The target is a DUF3303 domain-containing protein, and the binder is a nanobody. Its site runs from the end of a target helix, through a loop and along a strand.

Target sequence: MKFMMTFHWAPDKEQRAEAIDRFLRTGGLPPEGIQLLGRWTSADLGSGFDLLETDDAAKLTEFAYQWSDLMELEIMPVLEDAELAAVLGRVAKK

Starting nanobody: EVQLVESGGGVVQPGGSLRLSCAASGFTLSDANIYWYRQAAGIERELIASIIGDSKPYYVDSVKGRFTISRDNSENTMYLQMNSLRAEDTGLYYCAAASYRDPDGFRFMYSYWGQGTLVTVSS

Co-folded model of the target and the binder:
Amino acid sequence: MKFMMTFHWAPDKEQRAEAIDRFLRTGGLPPEGIQLLGRWTSADLGSGFDLLETDDAAKLTEFAYQWSDLMELEIMPVLEDAELAAVLGRVAKK
Amino acid sequence: EVQLVESGGGVVQPGGSLRLSCAASGFTLSDANIYWYRQAAGIERELIASIIGDSKPYYVDSVKGRFTISRDNSENTMYLQMNSLRAEDTGLYYCAAASYRDPDGFRFMYSYWGQGTLVTVSS
């Protein structure tokens, strides 16, 4: 199952410096059991987006915990086109 | 199939040295971020060394100056040289890597984990 994790860098100078240092140490690697399919960072360094794949939602909480001291995080399940089409087909027939 | 396989763990006396190897298959380490983690009994897995892109290696304070992370692109293998080993270095050692792959013409970053190799430091 795929998820989008959106993260927002704190504007605070000290928290930003620590987040940069932790990222340079870890590359933002998620725990075992989560695949990082892609990462995008906004050009203003204000936010970022991780496309994640896992079958264990508890792993997502573990990953969020590793970063929630420095960033605001949102995690949402996302649908691929085939999954979306299937759902829309079911609901449109009502 | 994509794999990371650790080897080189074993029993060693305090003050000794050990070299861990982690061979990659199914992807290339030359452009990968590479990592070594350690898990002692009753403790969560911790990052101990990494190379992210072309940056200088990172080491956690407890191993800095004693451990060296490296890679050999011709062997598609990463290493952890462990010197001046201590009893508290005992644990299960995992390699990990994050690398770009292009399975369908789209370039995504994927992460991979080894199964672990045991290091025991005992007198």

All structures and outcomes here are computed rather than measured, so real binding may differ. Residues are numbered sequentially along each chain, without an antibody numbering scheme. Each mutant is compared with the parent, the best design up to that point.

## Y35G+I52W+Y112W

Is Y35G+I52W+Y112W a better binder than the starting design? No, it is predicted to bind worse. In the parent, binder Tyr35 hydrogen-bonds to the backbone of target Thr26 and rests against Thr26 and Leu29. Binder Ile52 meets target Thr26 and Gly27, while binder Tyr112 has no stable contact. The mutant cannot be placed reliably, so losing Tyr35 is only one possible cause.

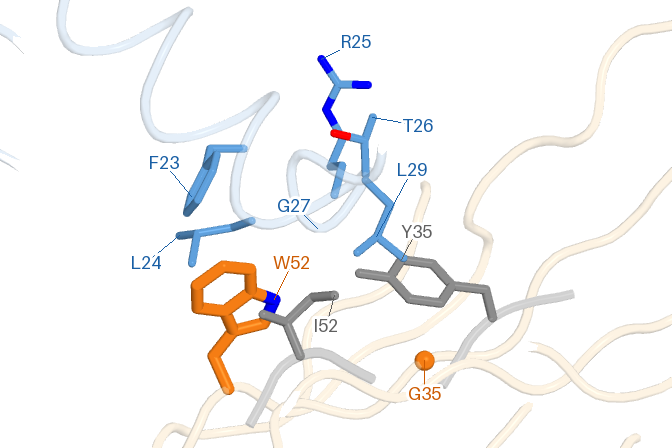
I52W and Y35G near target Thr26, Gly27 and Leu29, with old side chains gray, new ones orange and target residues blue. Here and below, any dashes link polar atoms that lie close in one sampled model; the description keeps to bonds found in a majority of the models.

## Y35D+I52L+Y58N

Does Y35D+I52L+Y58N leave affinity intact? No, predicted affinity drops, and the parent stays. Besides changing Ile52, this removes binder Tyr35 and Tyr58, the latter from against target Arg25. Again no dependable pose emerges. Both mutants so far lack Tyr35, which suggests it matters, though neither isolates it.

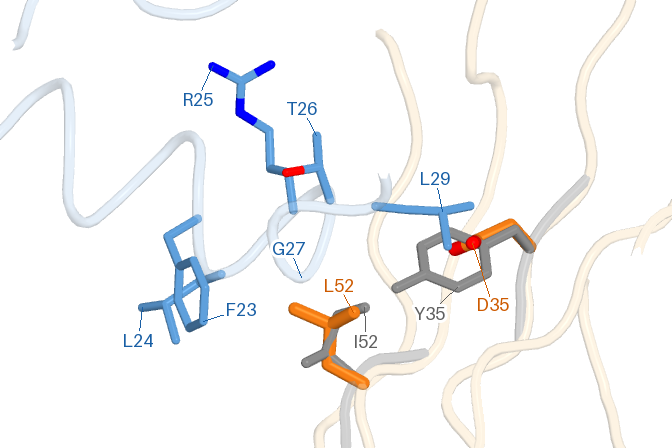
I52L and Y35D, overlaid on the parent's pose, near target Thr26, Gly27 and Leu29.

## I52V+P103V+D104G

Does I52V+P103V+D104G make the binder less effective? No, it is modelled as about equally effective, and is not kept. Binder Val52 touches target Thr26 and Gly27 as isoleucine does, and CDR3 positions 103 and 104 remain without lasting contacts. Binder Met109 gains packing against target Leu36, with no evident benefit.

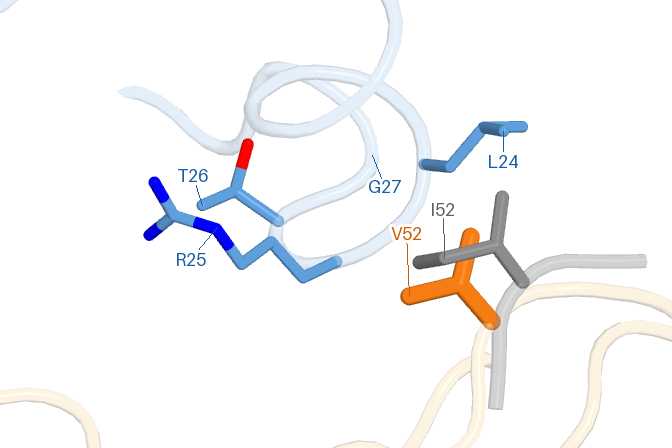
I52V beside target Leu24 through Gly27.

## I52V

Would I52V alone help or hurt? It is predicted to help, and becomes the parent. The smaller CDR2 side chain keeps target Thr26 and Gly27 and adds Leu24. Binder Met109 gains packing and a backbone hydrogen bond with target Leu36, while binder Leu47 leaves target Thr26. Valine may let the surfaces settle differently, a benefit the previous mutant's other substitutions apparently offset.

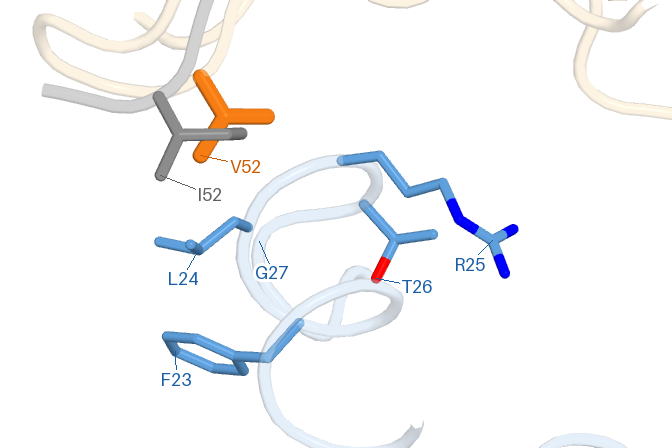
I52V beside target Phe23 through Gly27.

## S111N

With S111N, is binding tightened or loosened? Tightened, according to the prediction, so it is carried forward. Binder Ser111 hydrogen-bonds only to target Gln35. Asparagine keeps the bond made by its own backbone, adds bonds to the backbone of target Ile34 and Leu36, and lies against Leu29 and Gln35. Its amide can both donate and accept hydrogen bonds, which plausibly suits exposed backbone. Nearby, binder Met109 shifts its backbone pairing from target Leu36 to Leu37.

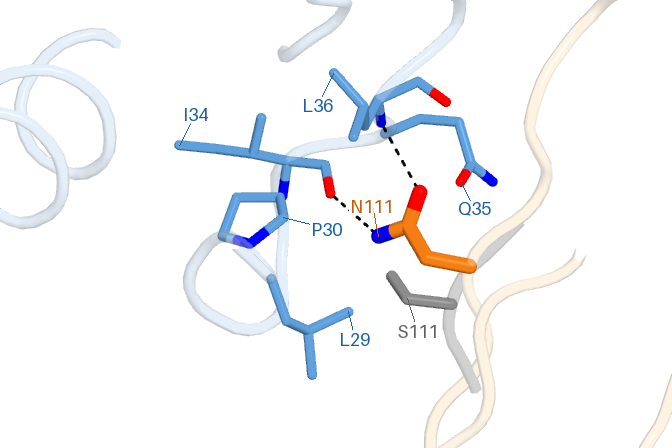
S111N with target Leu29, Ile34, Gln35 and Leu36.

## D31G+G53F+S55R

What's the verdict on D31G+G53F+S55R? Favourable: computed binding improves, and all three join the parent. Binder Gly53 has no regular partner, but Phe53 covers target Phe23, Leu24 and Gly27. Binder Arg55 leans on target Leu24, which serine only grazes. Binder position 31 stays out of contact, and Val52 lets go of target Gly27. Burying the helix's hydrophobic side chains is a likely explanation, though no single substitution can take credit.

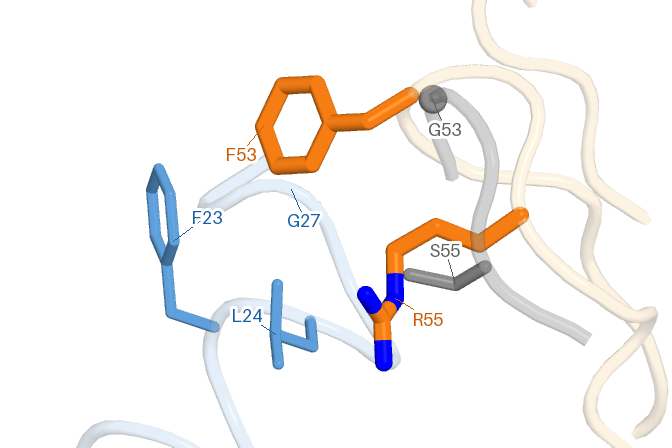
G53F and S55R with target Phe23, Leu24 and Gly27.

## K56D

Is K56D a better binder than its parent? No, it is predicted to be about equal, and is set aside. The charge reverses, but neither side chain at this CDR2 position engages the target.

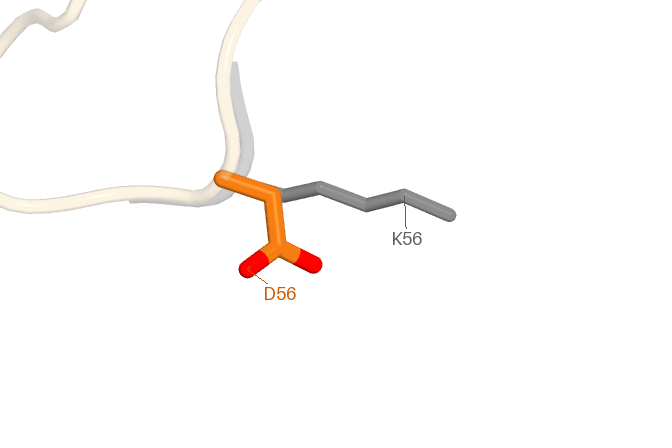
K56D, with no target residue close enough to draw.

## K56D+F106V+F108R

Does K56D+F106V+F108R preserve affinity? Yes, expected affinity is about the same, so the parent stands. Binder Phe108 only brushes target Leu37, whereas Arg108 lies against it and forms a salt bridge with target Glu80. Binder positions 56 and 106 have no stable contacts either way. The added contacts bring no net gain here.

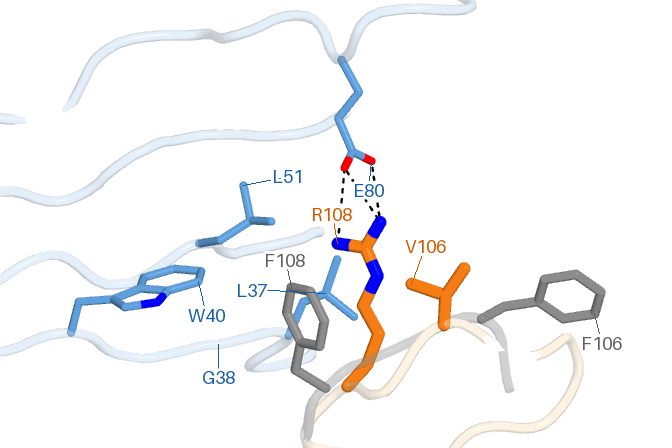
F108R and F106V, with target Leu37, Trp40 and Glu80.

## Y110N

Does Y110N render the binder less effective? No, modelled binding is much the same, and the substitution is not adopted. Both side chains merely skim target Gln35 and Leu36, so the binder's aromatic ring seems dispensable in this parent.

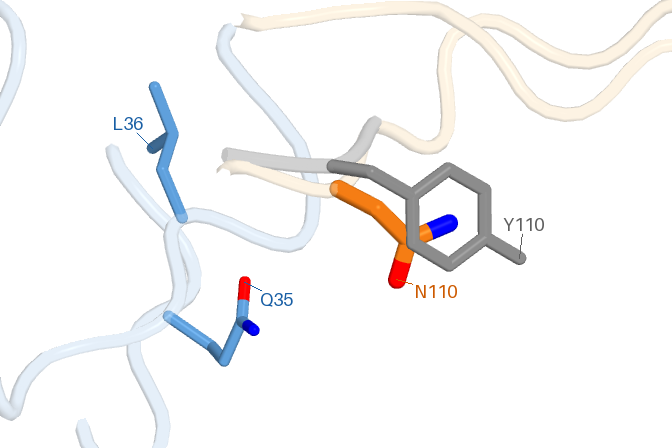
Y110N beside target Gln35 and Leu36.

## S99G+D104G+F108R

Would S99G+D104G+F108R help or hurt? It helps in the prediction, giving a new parent. Binder Arg108 again turns a glancing contact with target Leu37 into packing and adds the Glu80 salt bridge. Binder positions 99 and 104 have no persistent contacts before or after. Since the same arginine appears in a neutral mutant, its contacts alone don't explain the gain. Perhaps the glycines help CDR3 adopt a suitable shape.

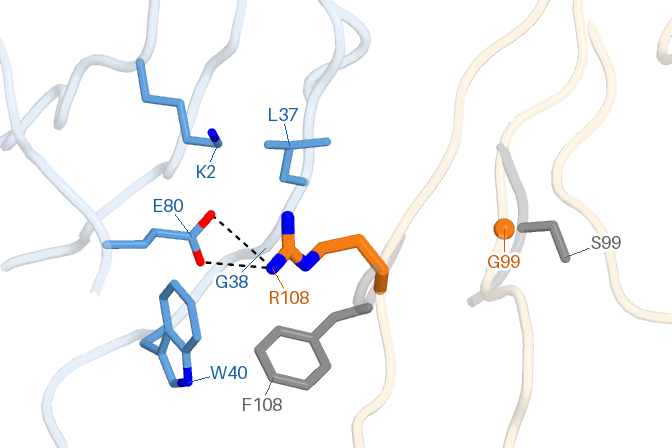
F108R and S99G, with target Leu37, Gly38 and Glu80.

## K56D on the current parent

Does K56D now tighten or loosen binding? Seemingly neither, by the prediction. Binder position 56 still finds no target partner with either charge, and lysine stays.

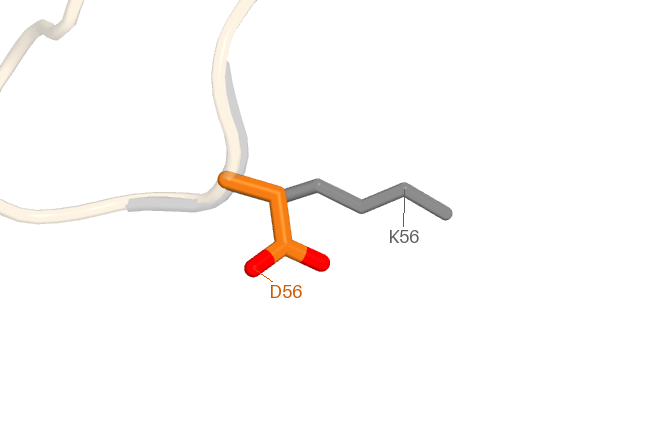
K56D, with no target residue within drawing range.

## F53W+R108N+N111S

What's the verdict on F53W+R108N+N111S? Unfavourable, with far weaker predicted binding, so it is dropped. Binder Trp53 keeps target Leu24 but loses Phe23. Binder Asn108 trades target Leu37 and Glu80 for Trp40 and a hydrogen bond to the Arg39 backbone, while binder Arg107 takes over the salt bridge. Binder Ser111 still bonds to target Gln35 and Leu36, but loses the Ile34 bond and packing against Leu29, Pro30 and Gln35. Losses at all three positions may add up.

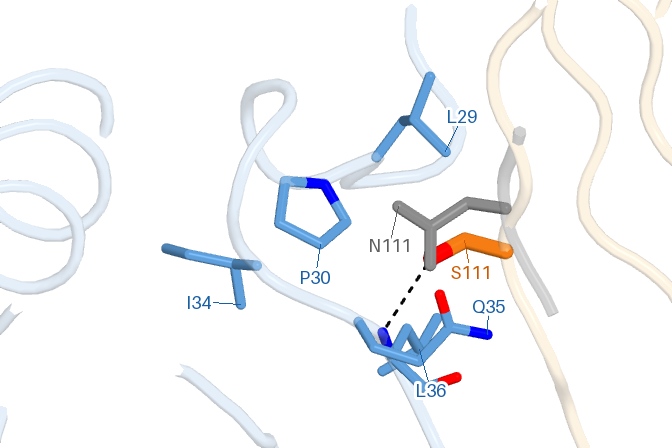
N111S with target Leu29, Pro30 and Ile34 through Leu36.

## Y58F+A98K+N111V

Does Y58F+A98K+N111V bind better than the parent? No, it is expected to bind worse, and is discarded. Binder Phe58 still meets target Arg25, and binder Lys98, like alanine, makes only faint contact. Binder Val111 keeps target Leu29 and the backbone bond to Gln35, but its nonpolar side chain cannot hydrogen-bond to Ile34 or Leu36. That loss is the likeliest cause, despite new packing by binder Tyr110.

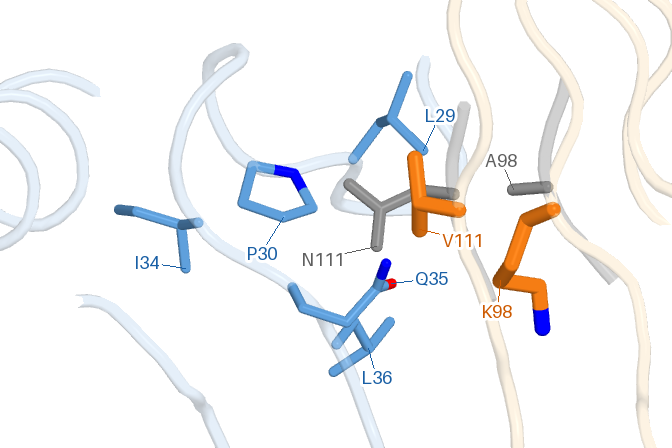
N111V and A98K with target Leu29 and Ile34 through Leu36.

## D102E

Does D102E leave affinity intact? Yes, computed affinity holds, and the parent is unchanged. This CDR3 side chain grows longer and keeps its charge, but neither version holds on to the target.

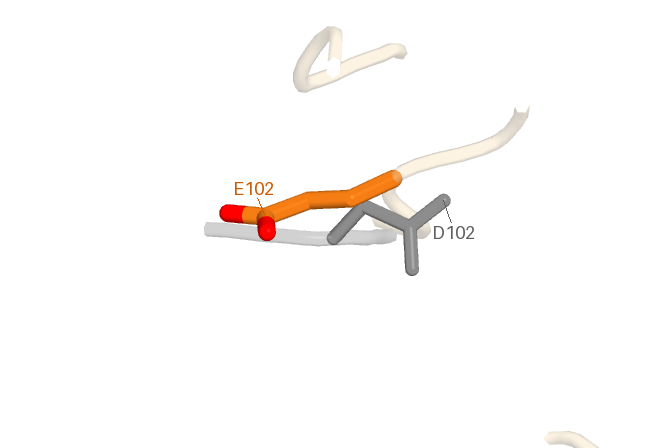
D102E, with no target residue near enough to show.

## G31D+K56D+P103V

Does G31D+K56D+P103V make the binder less effective? No, it is predicted to do about as well, and is not retained. None of these positions contacts the target consistently, though binder Phe53 regains target Gly27. Restoring binder Asp31 without apparent cost hints that the earlier gain comes from positions 53 or 55.

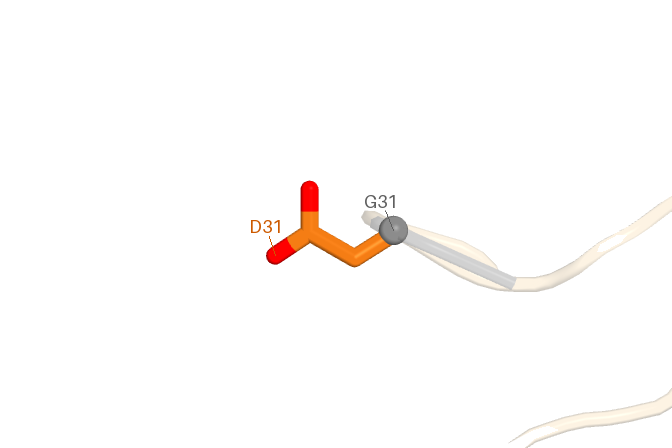
G31D, with no target residue close enough to appear.

## F106V

Would F106V help or hurt? Neither, really, in the model, so binder Phe106 stays. Neither the ring nor the smaller valine has a steady partner on the target.

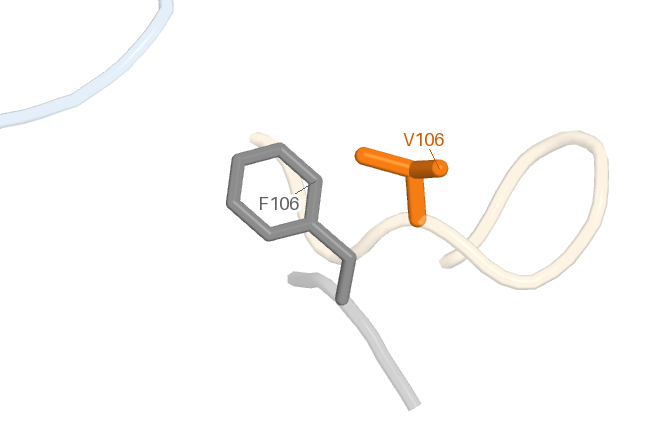
F106V, with no target residue near enough to draw.

## N33L+V52H+M109W

With N33L+V52H+M109W, is binding tightened or loosened? Greatly loosened, by the prediction, and the parent remains. Binder Leu33 loses asparagine's light touch on target Gly27. Binder His52 swaps target Thr26 for Arg25 and bonds to the Leu24 backbone, while its neighbour Phe53 comes off target Phe23 and Leu24. Binder Trp109 keeps target Leu36 and Leu37 but loses methionine's reach to Gly38 and Arg39. The bulkier rings may disturb the fit at both helix and strand.

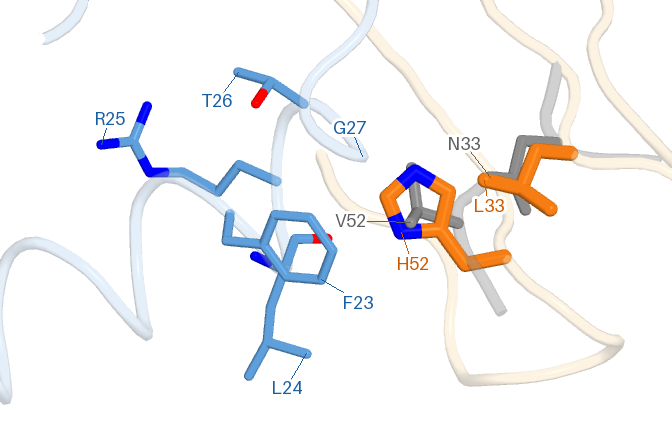
V52H and N33L beside target Phe23 through Gly27.

## The final design

The best design carries D31G+I52V+G53F+S55R+S99G+D104G+F108R+S111N and is predicted to bind far better than the start, with a confidently modelled interface.

Final nanobody: EVQLVESGGGVVQPGGSLRLSCAASGFTLSGANIYWYRQAAGIERELIASIVFDRKPYYVDSVKGRFTISRDNSENTMYLQMNSLRAEDTGLYYCAAAGYRDPGGFRRMYNYWGQGTLVTVSS

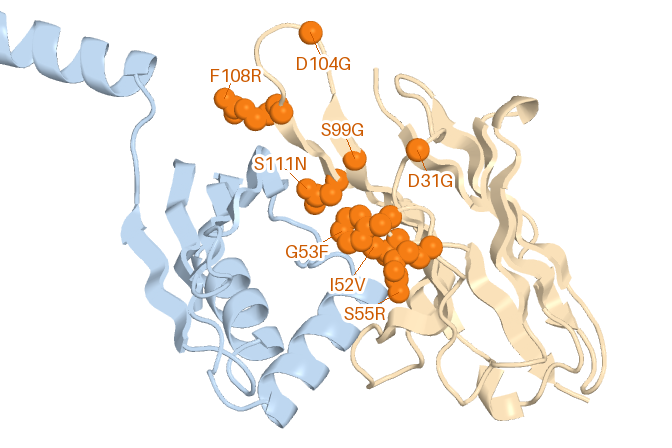
The final complex, with the target pale blue, the binder pale orange and side chains that differ from the start as orange spheres.

At the target's helix, the predictions favour a compact valine at binder position 52, with Phe53 and Arg55 covering the hydrophobic patch of target Phe23 and Leu24. Binder Ser50 and Tyr58 hold target Arg25. Around target Thr26 and Leu29, the favoured design keeps binder Tyr35, Tyr37, Leu47 and Trp113, while binder Arg45 pairs with target Glu32.

Along the strand, the predictions favour binder Asn111 for its hydrogen bonds to backbone, and a flexible Met109 lying along target Leu36 through Arg39. Binder Arg108 reaches target Leu37 and Glu80, though a gain appears only alongside Gly99 and Gly104.

Substitutions without target contact, such as those at binder positions 56, 102 and 106, mostly change little. The combinations to avoid, as modelled, are those that remove binder Tyr35, replace Asn111, or put larger rings at 52, 53 or 109, bearing in mind that each of these is tested only together with other substitutions.